Side-chain changes in a nanobody modelled against a Ferrimonas HU protein

The target, an HU family DNA-binding protein from Ferrimonas: MNRTQLIKRMAQLSDLPQTTCKATLTQLEAVICKALHEGETVYLPKLGVFEIRHHLPRSGRNPQTGAEIQIPLRTVAAFKPASQLKQAVSG

The starting nanobody (VHH): QVQLQESGGGLVQAGGSLRLSCAASGRTDIILLMGWFRQAPGKEREFVAAVQRRTGTTYNADSVKGRFTISRDNAKNTVSLQMNSLKPEDTAVYYCAAVDRNKLPYGGVHYWGQGTQVTVSS

Co-folded model of the target and the binder:
């Protein structure tokens, strides 16, 4: 299911115009991105948590040479699924 | 442009305490994470502690957990490192560090202070 198909299903289930669903989804995406850019966390209780994670520096190994290398601090976006979303997979 | 200035380093006996401070100036609104690294002579620079400015989430290296506490003052654009139960192994130059949210995903730390010496004698 791509973004266009998702919008169509949202419109069907809500009985709202596709243009309304598209605009709302676009703003949801923008709000989440801006919040994470600013270092905030976004909670969607039925789905999960959008957050930033900082992976601390550590030593690693070059798999081709075996030489020790330094893995720097990394900052990434992450999603932590809620239990309700995990249960949806199980049925 | 962000400038970081450390203070509070010095000489202390083992078991003692010190409090480091780091003041940020310039474009401080872009700082996502602030913290401390340290480097002993002949060793690589290692992570000590950090705090995310918006959430207050803290990160600590295992070697300092329970002994060091990082705190923030967003109004003054400062972070402080309370160092308790100091050991000779904590002797190092301590560097303030900051992550610029606008430079992600590239690099880890984007700004460094000049460093402040901490010496723990037995």
């Amino acid at each position: 299911m791509n973004r266009t198909q998702l919008i169509k299903r949202m419109a069907q289930l809500s009985d709202l115009p596709q243009t309304t669903c598209k605009a709302t989804l676009t703003q949801l995406e923008a709000v989440i991105c801006k919040a994470l850019h600013e270092g905030e966390t976004v909670y969607l209780p039925k789905l999960g948590v959008f957050e930033i994670r900082h992976h601390l520096p550590r030593s690693g190994r070059n798999p081709q040479t075996g030489a020790e290398i330094q893995i720097p601090l990394r900052t990434v976006a992450a999603f932590k699924p809620a239990s309700q979303l995990k249960q949806a997979v199980s049925g | 442009q962000v400038q970081l200035q450390e203070s509070g380093g010095g000489l202390v006996q083992a078991g003692g305490s010190l409090r480091l401070s780091c003041a940020a100036s310039g474009r401080t609104d872009i700082i996502l994470l602030m913290g401390w690294f340290r480097q002993a002579p002949g060793k690589e620079r290692e992570f000590v502690a950090a705090v995310q400015r918006r959430t207050g989430t803290t990160y600590n290296a295992d070697s300092v957990k329970g002994r060091f506490t990082i705190s923030r003052d967003n109004a003054k654009n400062t972070v402080s490192l309370q160092m308790n139960s100091l050991k000779p192994e904590d002797t190092a130059v301590y560097y303030c560090a900051a992550v610029d949210r606008n430079k992600l995903p590239y690099g880890g730390v984007h700004y460094w202070g000049q460093g402040t010496q901490v010496t723990v004698s037995s």

The site on the target comprised helical residues His37 and Glu38, the loop from Gly39 to Thr41, strand residues Ile52 to His54 with nearby Leu56 and Pro57, and a stretch from Gln70 to Thr75. The nanobody met it with all three CDR loops and part of its framework. Numbering runs sequentially along each chain and follows no antibody scheme.

Every structure here, and every gain, loss or lack of change, was a computed estimate rather than a measurement. All replacements were in the binder. Each mutant was built on and compared with the reference, meaning the best design up to that point.

1. The CDR1 replacement p.Leu33Arg was predicted to be severely damaging. Leu33 had rested against the ring of target His54, whereas the arginine mutant could not be placed on the target with confidence. A compact hydrophobic side chain probably suited that ring better than a long, charged one that is costly to shield from water.

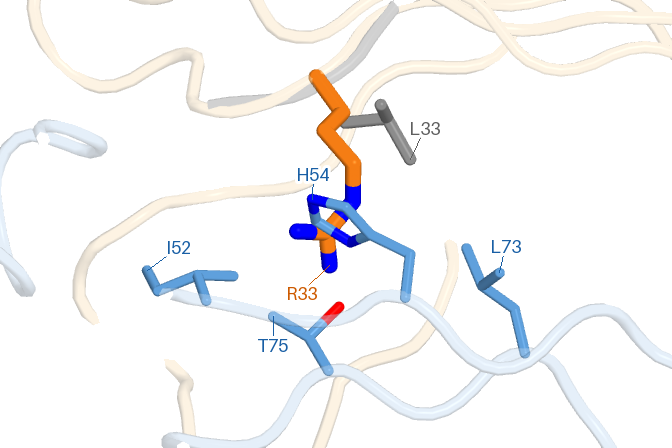
The p.Leu33Arg mutant is overlaid on the reference pose near target Ile52, His54, Leu73 and Thr75, with the old side chain gray, the new one orange and target residues blue. Dashes in these pictures mark polar contacts in a single prediction; the discussion ignores those that don't recur across predictions.

2. In CDR3, p.Arg101Lys was predicted to improve binding. Arg101 had lain against target His37 and Glu38; lysine kept both contacts and added a salt bridge to Glu38. Since both residues are positive, the gain probably came from geometry, with the smaller amino group better placed to meet the carboxylate. This mutant became the reference.

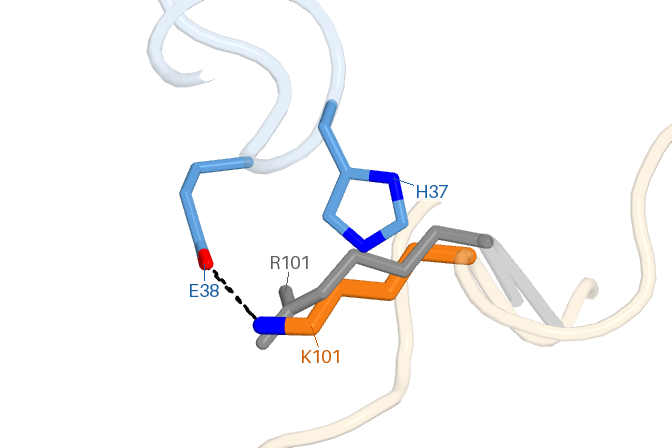
The p.Arg101Lys replacement is shown with target His37 and Glu38.

3. With p.Gln52Asn in CDR2, the design was expected to be a much weaker binder. Gln52 had hydrogen bonded to the target at both the Gly39 backbone and His54, and no reliable binding arrangement emerged with asparagine. The amide was retained on a side chain one carbon shorter, which suggests that reach mattered.

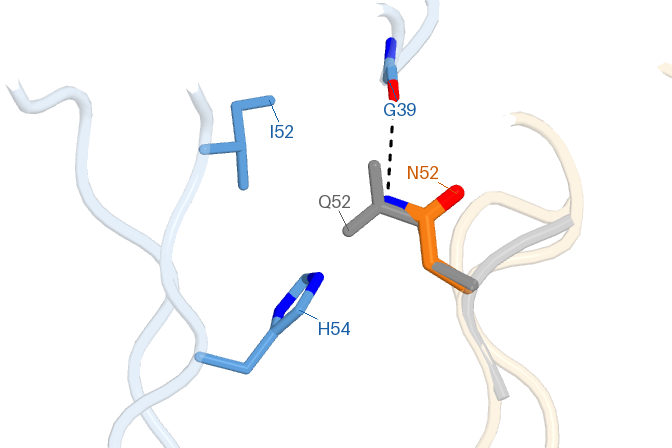
Target Gly39, Ile52 and His54 surround p.Gln52Asn.

4. The CDR3 mutant p.Leu104Pro came out far behind in the prediction. Leu104 had touched target Thr75, and with proline the position of the whole nanobody became uncertain. Proline restricts the backbone and lacks an amide hydrogen, so an altered loop shape may have mattered more than the missing leucine contact.

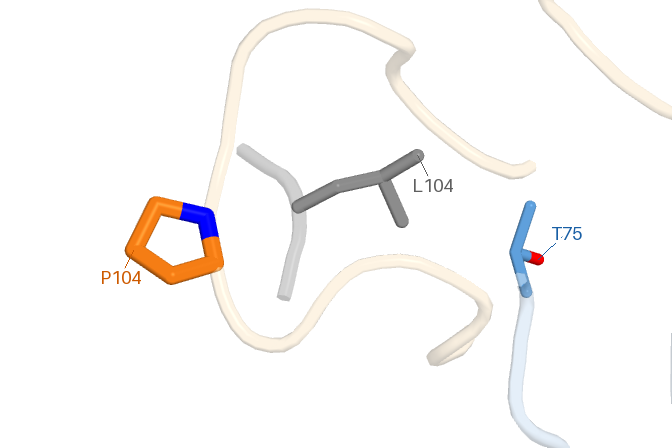
The p.Leu104Pro mutant is overlaid on the reference pose beside target Thr75.

5. Combining p.Leu32Ser and p.Leu33Ser was predicted to impair binding heavily. In the reference, these CDR1 leucines both contacted target His54, with Leu32 also reaching Ile52 and Leu33 reaching Leu73. The mutant had no dependable fit. Two small polar side chains could presumably not cover the same nonpolar surface, though their separate effects were unresolved.

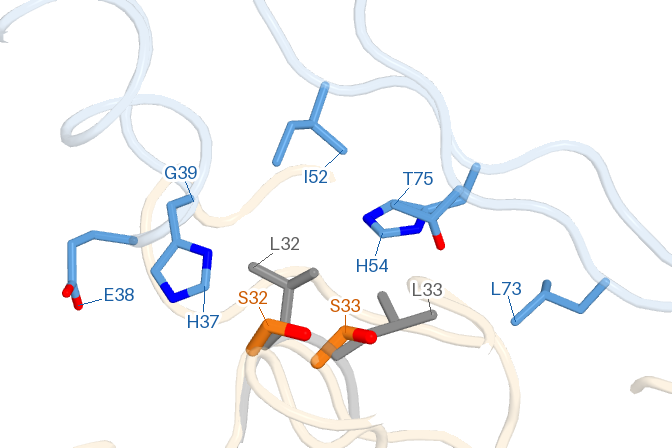
An overlay on the reference pose shows p.Leu32Ser and p.Leu33Ser near target Ile52, His54 and Leu73.

6. A mutant carrying p.Leu33Gln, p.Thr55Val and p.Asn102Leu was predicted to be strongly damaging. It made Leu33, the partner of target His54 and Leu73, polar, and removed the amide through which CDR3 Asn102 had hydrogen bonded to target His37. Thr55 in CDR2 had only grazed target Gly39 and Thr41. No credible complex resulted, and either of the two more substantial losses could have been responsible.

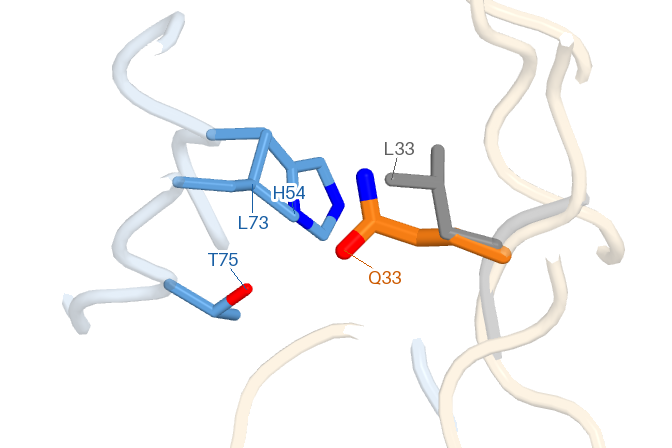
The p.Leu33Gln replacement is overlaid on the reference pose near target His54, Leu73 and Thr75.

7. Together, p.Leu32Ile, p.Thr55Pro and p.Gly108Tyr gave what was expected to be a far weaker binder. Isoleucine kept position 32 hydrophobic but changed its branching beside target Ile52 and His54. Proline constrained CDR2, and tyrosine added a large ring where Gly108 had just skimmed target Leu73. Any of these could have explained why the model found no convincing placement.

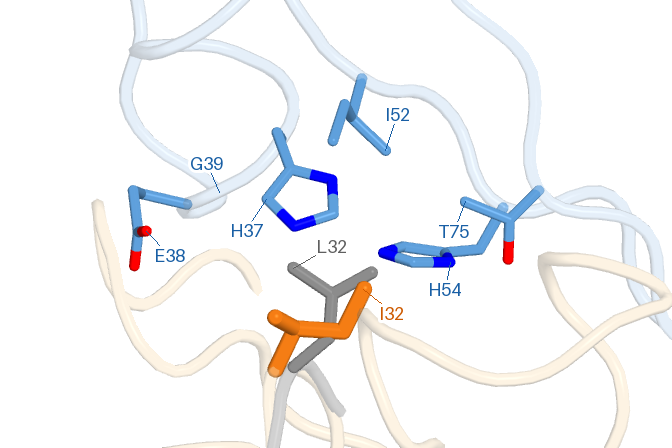
The p.Leu32Ile replacement is overlaid on the reference pose near target Ile52 and His54.

8. The set p.Leu33Gly, p.Tyr59Ala and p.Leu104Glu came out well behind, by a large predicted margin. Leu33 had packed against target His54 and Leu73, CDR2 Tyr59 against His54 and Leu56, and Leu104 against Thr75. The mutant lacked a trustworthy pose. Stripping two side chains from around His54 is a plausible cause, although the new charge at position 104 may have contributed.

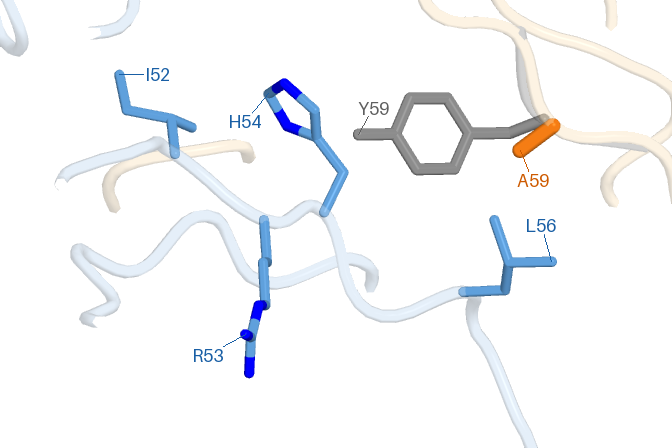
An overlay on the reference pose shows p.Tyr59Ala with target Ile52, Arg53, His54 and Leu56.

9. Introducing p.Gln52Ile, p.Asn102Arg and p.Lys103Arg was predicted to impair binding severely. Isoleucine could not reproduce the hydrogen bonds from Gln52 to target Gly39 and His54, and arginine put a long cation where Asn102 had bonded to target His37. Lys103 had made no consistent contact. With the mutant's placement unresolved, the first two replacements were the likelier causes.

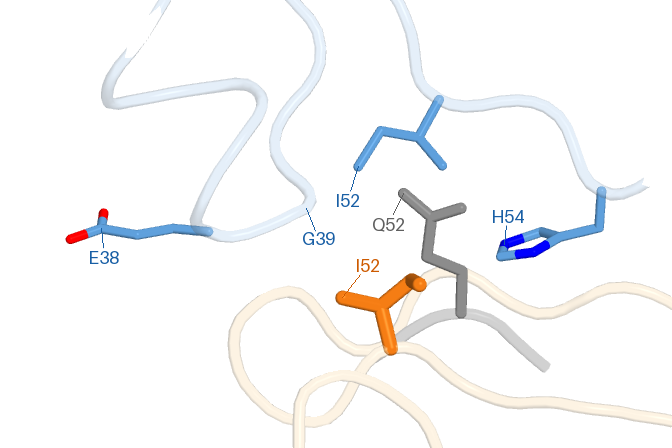
The p.Gln52Ile replacement appears with target Glu38, Gly39, Ile52 and His54.

10. The pair p.Thr55Ala and p.Tyr106Glu was predicted to be advantageous. Ala55 brushed target Gly39 and Thr41 as lightly as threonine had, and neither residue at CDR3 position 106 held a steady contact. The differences lay elsewhere. Binder Gln52 traded its hydrogen bonds to target Gly39 and His54 for one to the target Ile52 backbone, plus packing on His54, while Tyr59 gained a bond to the His54 backbone. A better seating of CDR2 along this strand may explain the gain, but neither replacement could be credited alone. Both entered the reference.

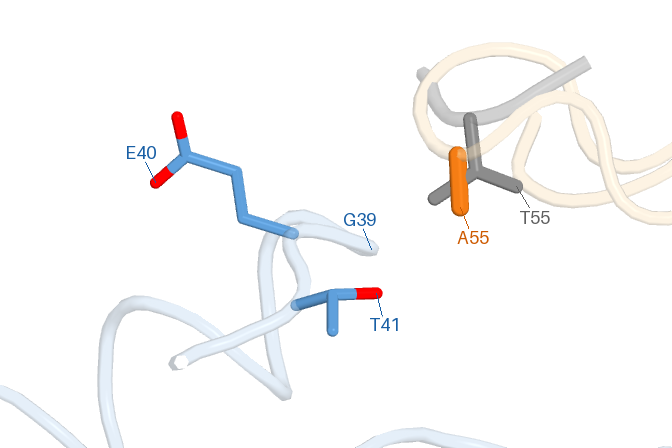
The p.Thr55Ala replacement is drawn beside target Gly39, Glu40 and Thr41.

11. On its own, p.Gln52Ile came out behind in the prediction. The isoleucine packed against target Gly39, Ile52 and His54, but could not keep glutamine's hydrogen bond to the Ile52 backbone. Binder Ala55 and Tyr59 gained hydrogen bonds to target Gly39 and His54 respectively, and Arg54 gained contact with target Glu38, while Leu33 lost target Leu73. These additions apparently did not compensate, suggesting that position 52 needed a polar tip as well as bulk.

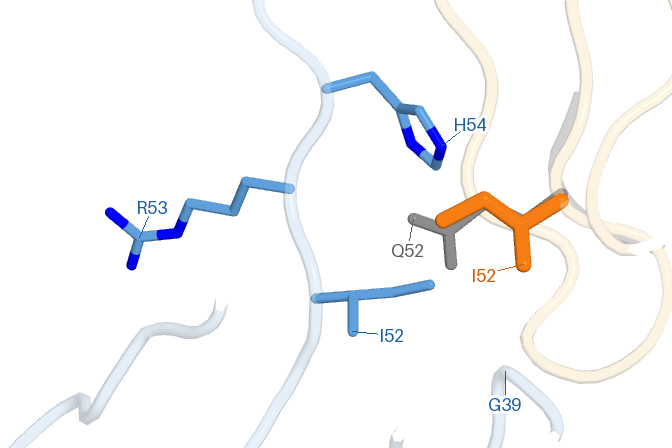
Target Gly39, Ile52, Arg53 and His54 are drawn around p.Gln52Ile.

12. Two CDR2 replacements, p.Arg54Tyr and p.Tyr59Glu, were predicted to be very damaging. Binder Arg54 had contacted target Gly39 and formed a salt bridge with Glu40. Tyr59 had covered target His54 and Leu56 while bonding to the His54 backbone. The mutant found no well-defined position. Exchanging that aromatic ring for a carboxylate probably removed useful packing, though the tyrosine at 54 was not tested separately.

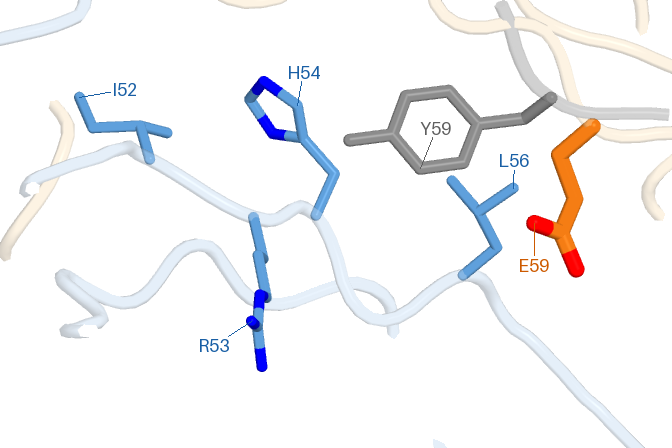
The p.Tyr59Glu replacement is shown with target Ile52, Arg53, His54 and Leu56.

13. With p.Ile30Ser, p.Arg54Leu and p.Leu104Asn, the design was expected to be a stronger binder. CDR1 position 30 had no lasting contact before or after. Leu54 kept the contact with target Gly39 but gave up the Glu40 salt bridge, Asn104 no longer held Thr75, and Leu33 lost target Leu73. In return, binder Pro105 formed a backbone-to-backbone hydrogen bond with target Thr75, and Glu106 packed against target Arg74. Closer pairing of CDR3 with this stretch may have outweighed the losses, though no single replacement could be credited. All three were carried forward.

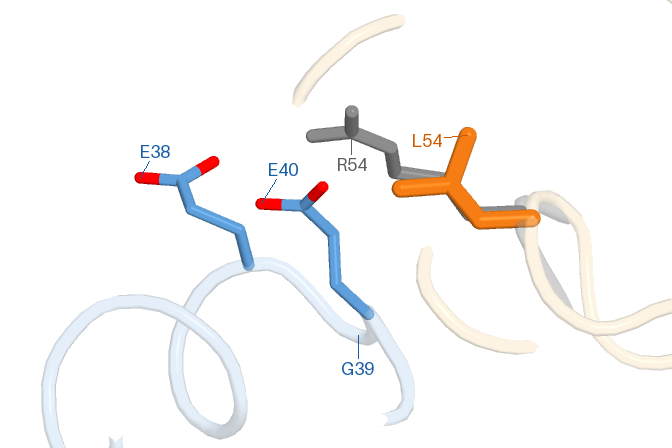
The p.Arg54Leu replacement is drawn with target Glu38, Gly39 and Glu40.

14. A large impairment of binding was predicted for p.Leu32Asp with p.Gly107Arg. Leu32 had sat against target Ile52, and CDR3 Gly107 had only marginal contact with target Pro72 and Leu73. The mutant could not be positioned reliably. Both replacements brought charge next to nonpolar target residues, and arginine may also have crowded the loop.

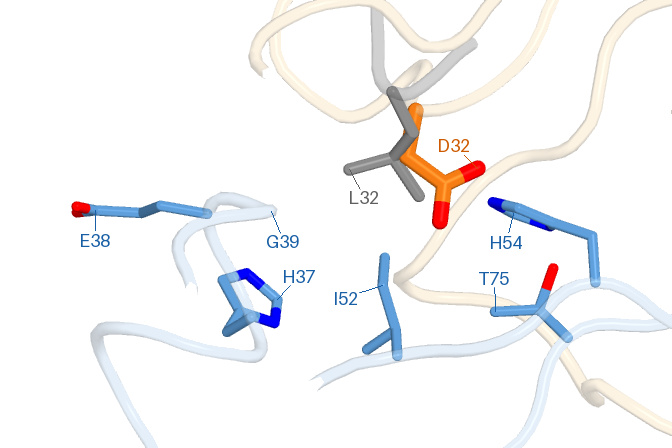
The p.Leu32Asp replacement appears near target Glu38, Ile52 and His54.

15. The combination of p.Leu33Asn and p.Gly107Tyr fell far behind in the prediction. Asparagine is close to leucine in size but offered target His54 a polar amide in place of hydrocarbon. Tyrosine added bulk beside target Pro72 and Leu73, where glycine had hardly made contact. No convincing complex formed in the model, in keeping with the other Leu33 mutants, although either change could have been at fault.

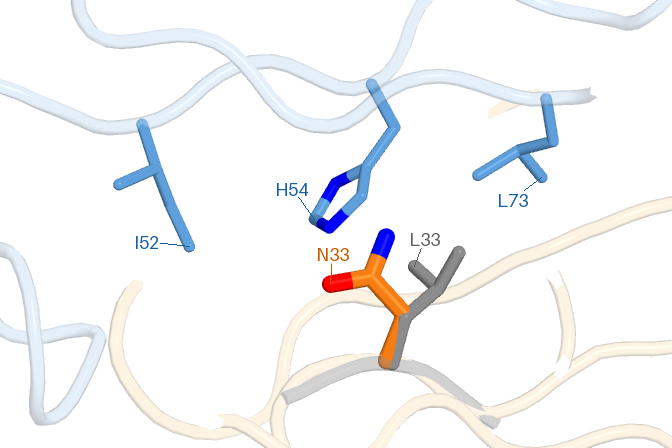
The p.Leu33Asn replacement is overlaid on the reference pose near target Ile52, His54 and Leu73.

16. Pairing p.Leu32Phe with the reversion p.Lys101Arg was expected to yield a much weaker binder. Leu32 had contacted target Ile52. Lys101 had packed against target His37 and Glu38, with a backbone hydrogen bond to the former and a salt bridge to the latter. The mutant's binding arrangement was uncertain. Because Arg101 had supported a complex in the starting design, the larger, rigid phenylalanine was the stronger suspect, though it was not isolated.

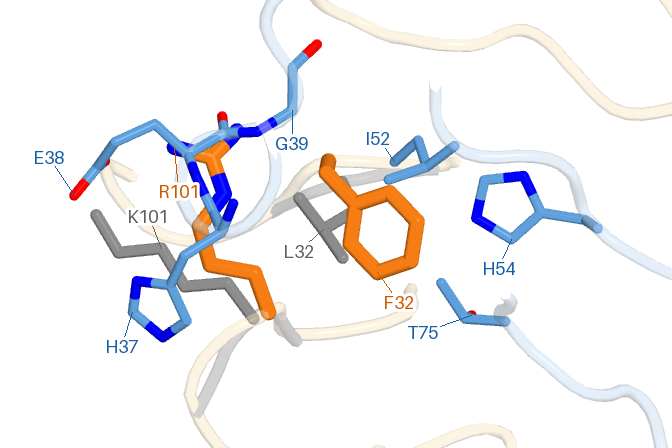
An overlay on the reference pose shows p.Leu32Phe and p.Lys101Arg near target His37, Glu38 and Ile52.

17. Three CDR3 replacements, p.Val99Tyr, p.Pro105Thr and p.Gly107Gln, were together predicted to impair binding. Val99 had scarcely reached target Leu73 and Thr75, whereas Tyr99 packed against Leu56 and Leu73 and hydrogen bonded to the Ile71 backbone. Thr105 bonded to target Leu73 instead of Thr75, and Gln107 grazed Gln70 instead of Pro72 and Leu73. Binder Gly108 lost its backbone bond to Leu73, and Lys101 lost its packing against target His37. Although Leu32, Leu33 and Leu54 gained contacts, CDR3 appeared to have slipped into a less favorable alignment.

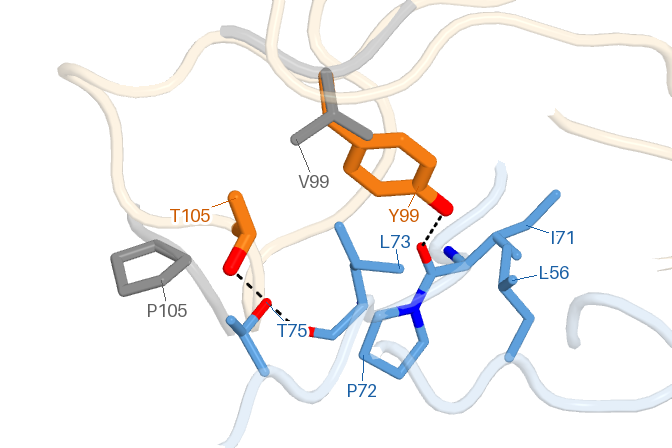
The p.Pro105Thr and p.Val99Tyr replacements are shown near target Leu56, Ile71, Leu73 and Thr75, with the old binder overlaid on the new pose.

The best design overall was mutant 13, carrying p.Ile30Ser, p.Arg54Leu, p.Thr55Ala, p.Arg101Lys, p.Leu104Asn and p.Tyr106Glu. It was predicted to be a much stronger binder than the starting nanobody, with moderate confidence in the modelled interface.

Its sequence: QVQLQESGGGLVQAGGSLRLSCAASGRTDSILLMGWFRQAPGKEREFVAAVQRLAGTTYNADSVKGRFTISRDNAKNTVSLQMNSLKPEDTAVYYCAAVDKNKNPEGGVHYWGQGTQVTVSS

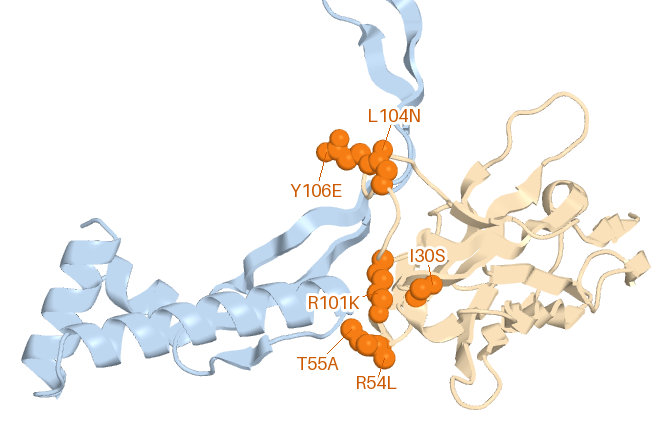
The whole final complex is shown with the target pale blue, the binder pale orange and side chains that differ from the start as orange spheres.

For this target, the predictions favored a binder that surrounded the Ile52 to His54 strand with both nonpolar surface and hydrogen bonds. That meant leucines at binder positions 32 and 33, a full-length glutamine at 52, and a tyrosine at 59 bonding to target His54 and covering Leu56. Framework Phe37 and Phe47, never varied, extended the packing over target Pro57 and Leu56. At target His37 and Glu38, lysine at binder position 101 was preferred to arginine, with Asn102 supplying a hydrogen bond. Along target Leu73 to Thr75, the favored CDR3 paired backbone to backbone through Pro105 and Gly108, with Glu106 against Arg74. Neither the Glu40 salt bridge nor leucine at 104 was essential.

The predictions argued most directly against arginine at 33, a shorter or nonpolar residue at 52, and proline at 104. On evidence from combined replacements only, they also disfavored other small or polar residues at 33, replacing Leu32, Tyr59 or Asn102, and putting bulky side chains in place of Gly107 or Gly108.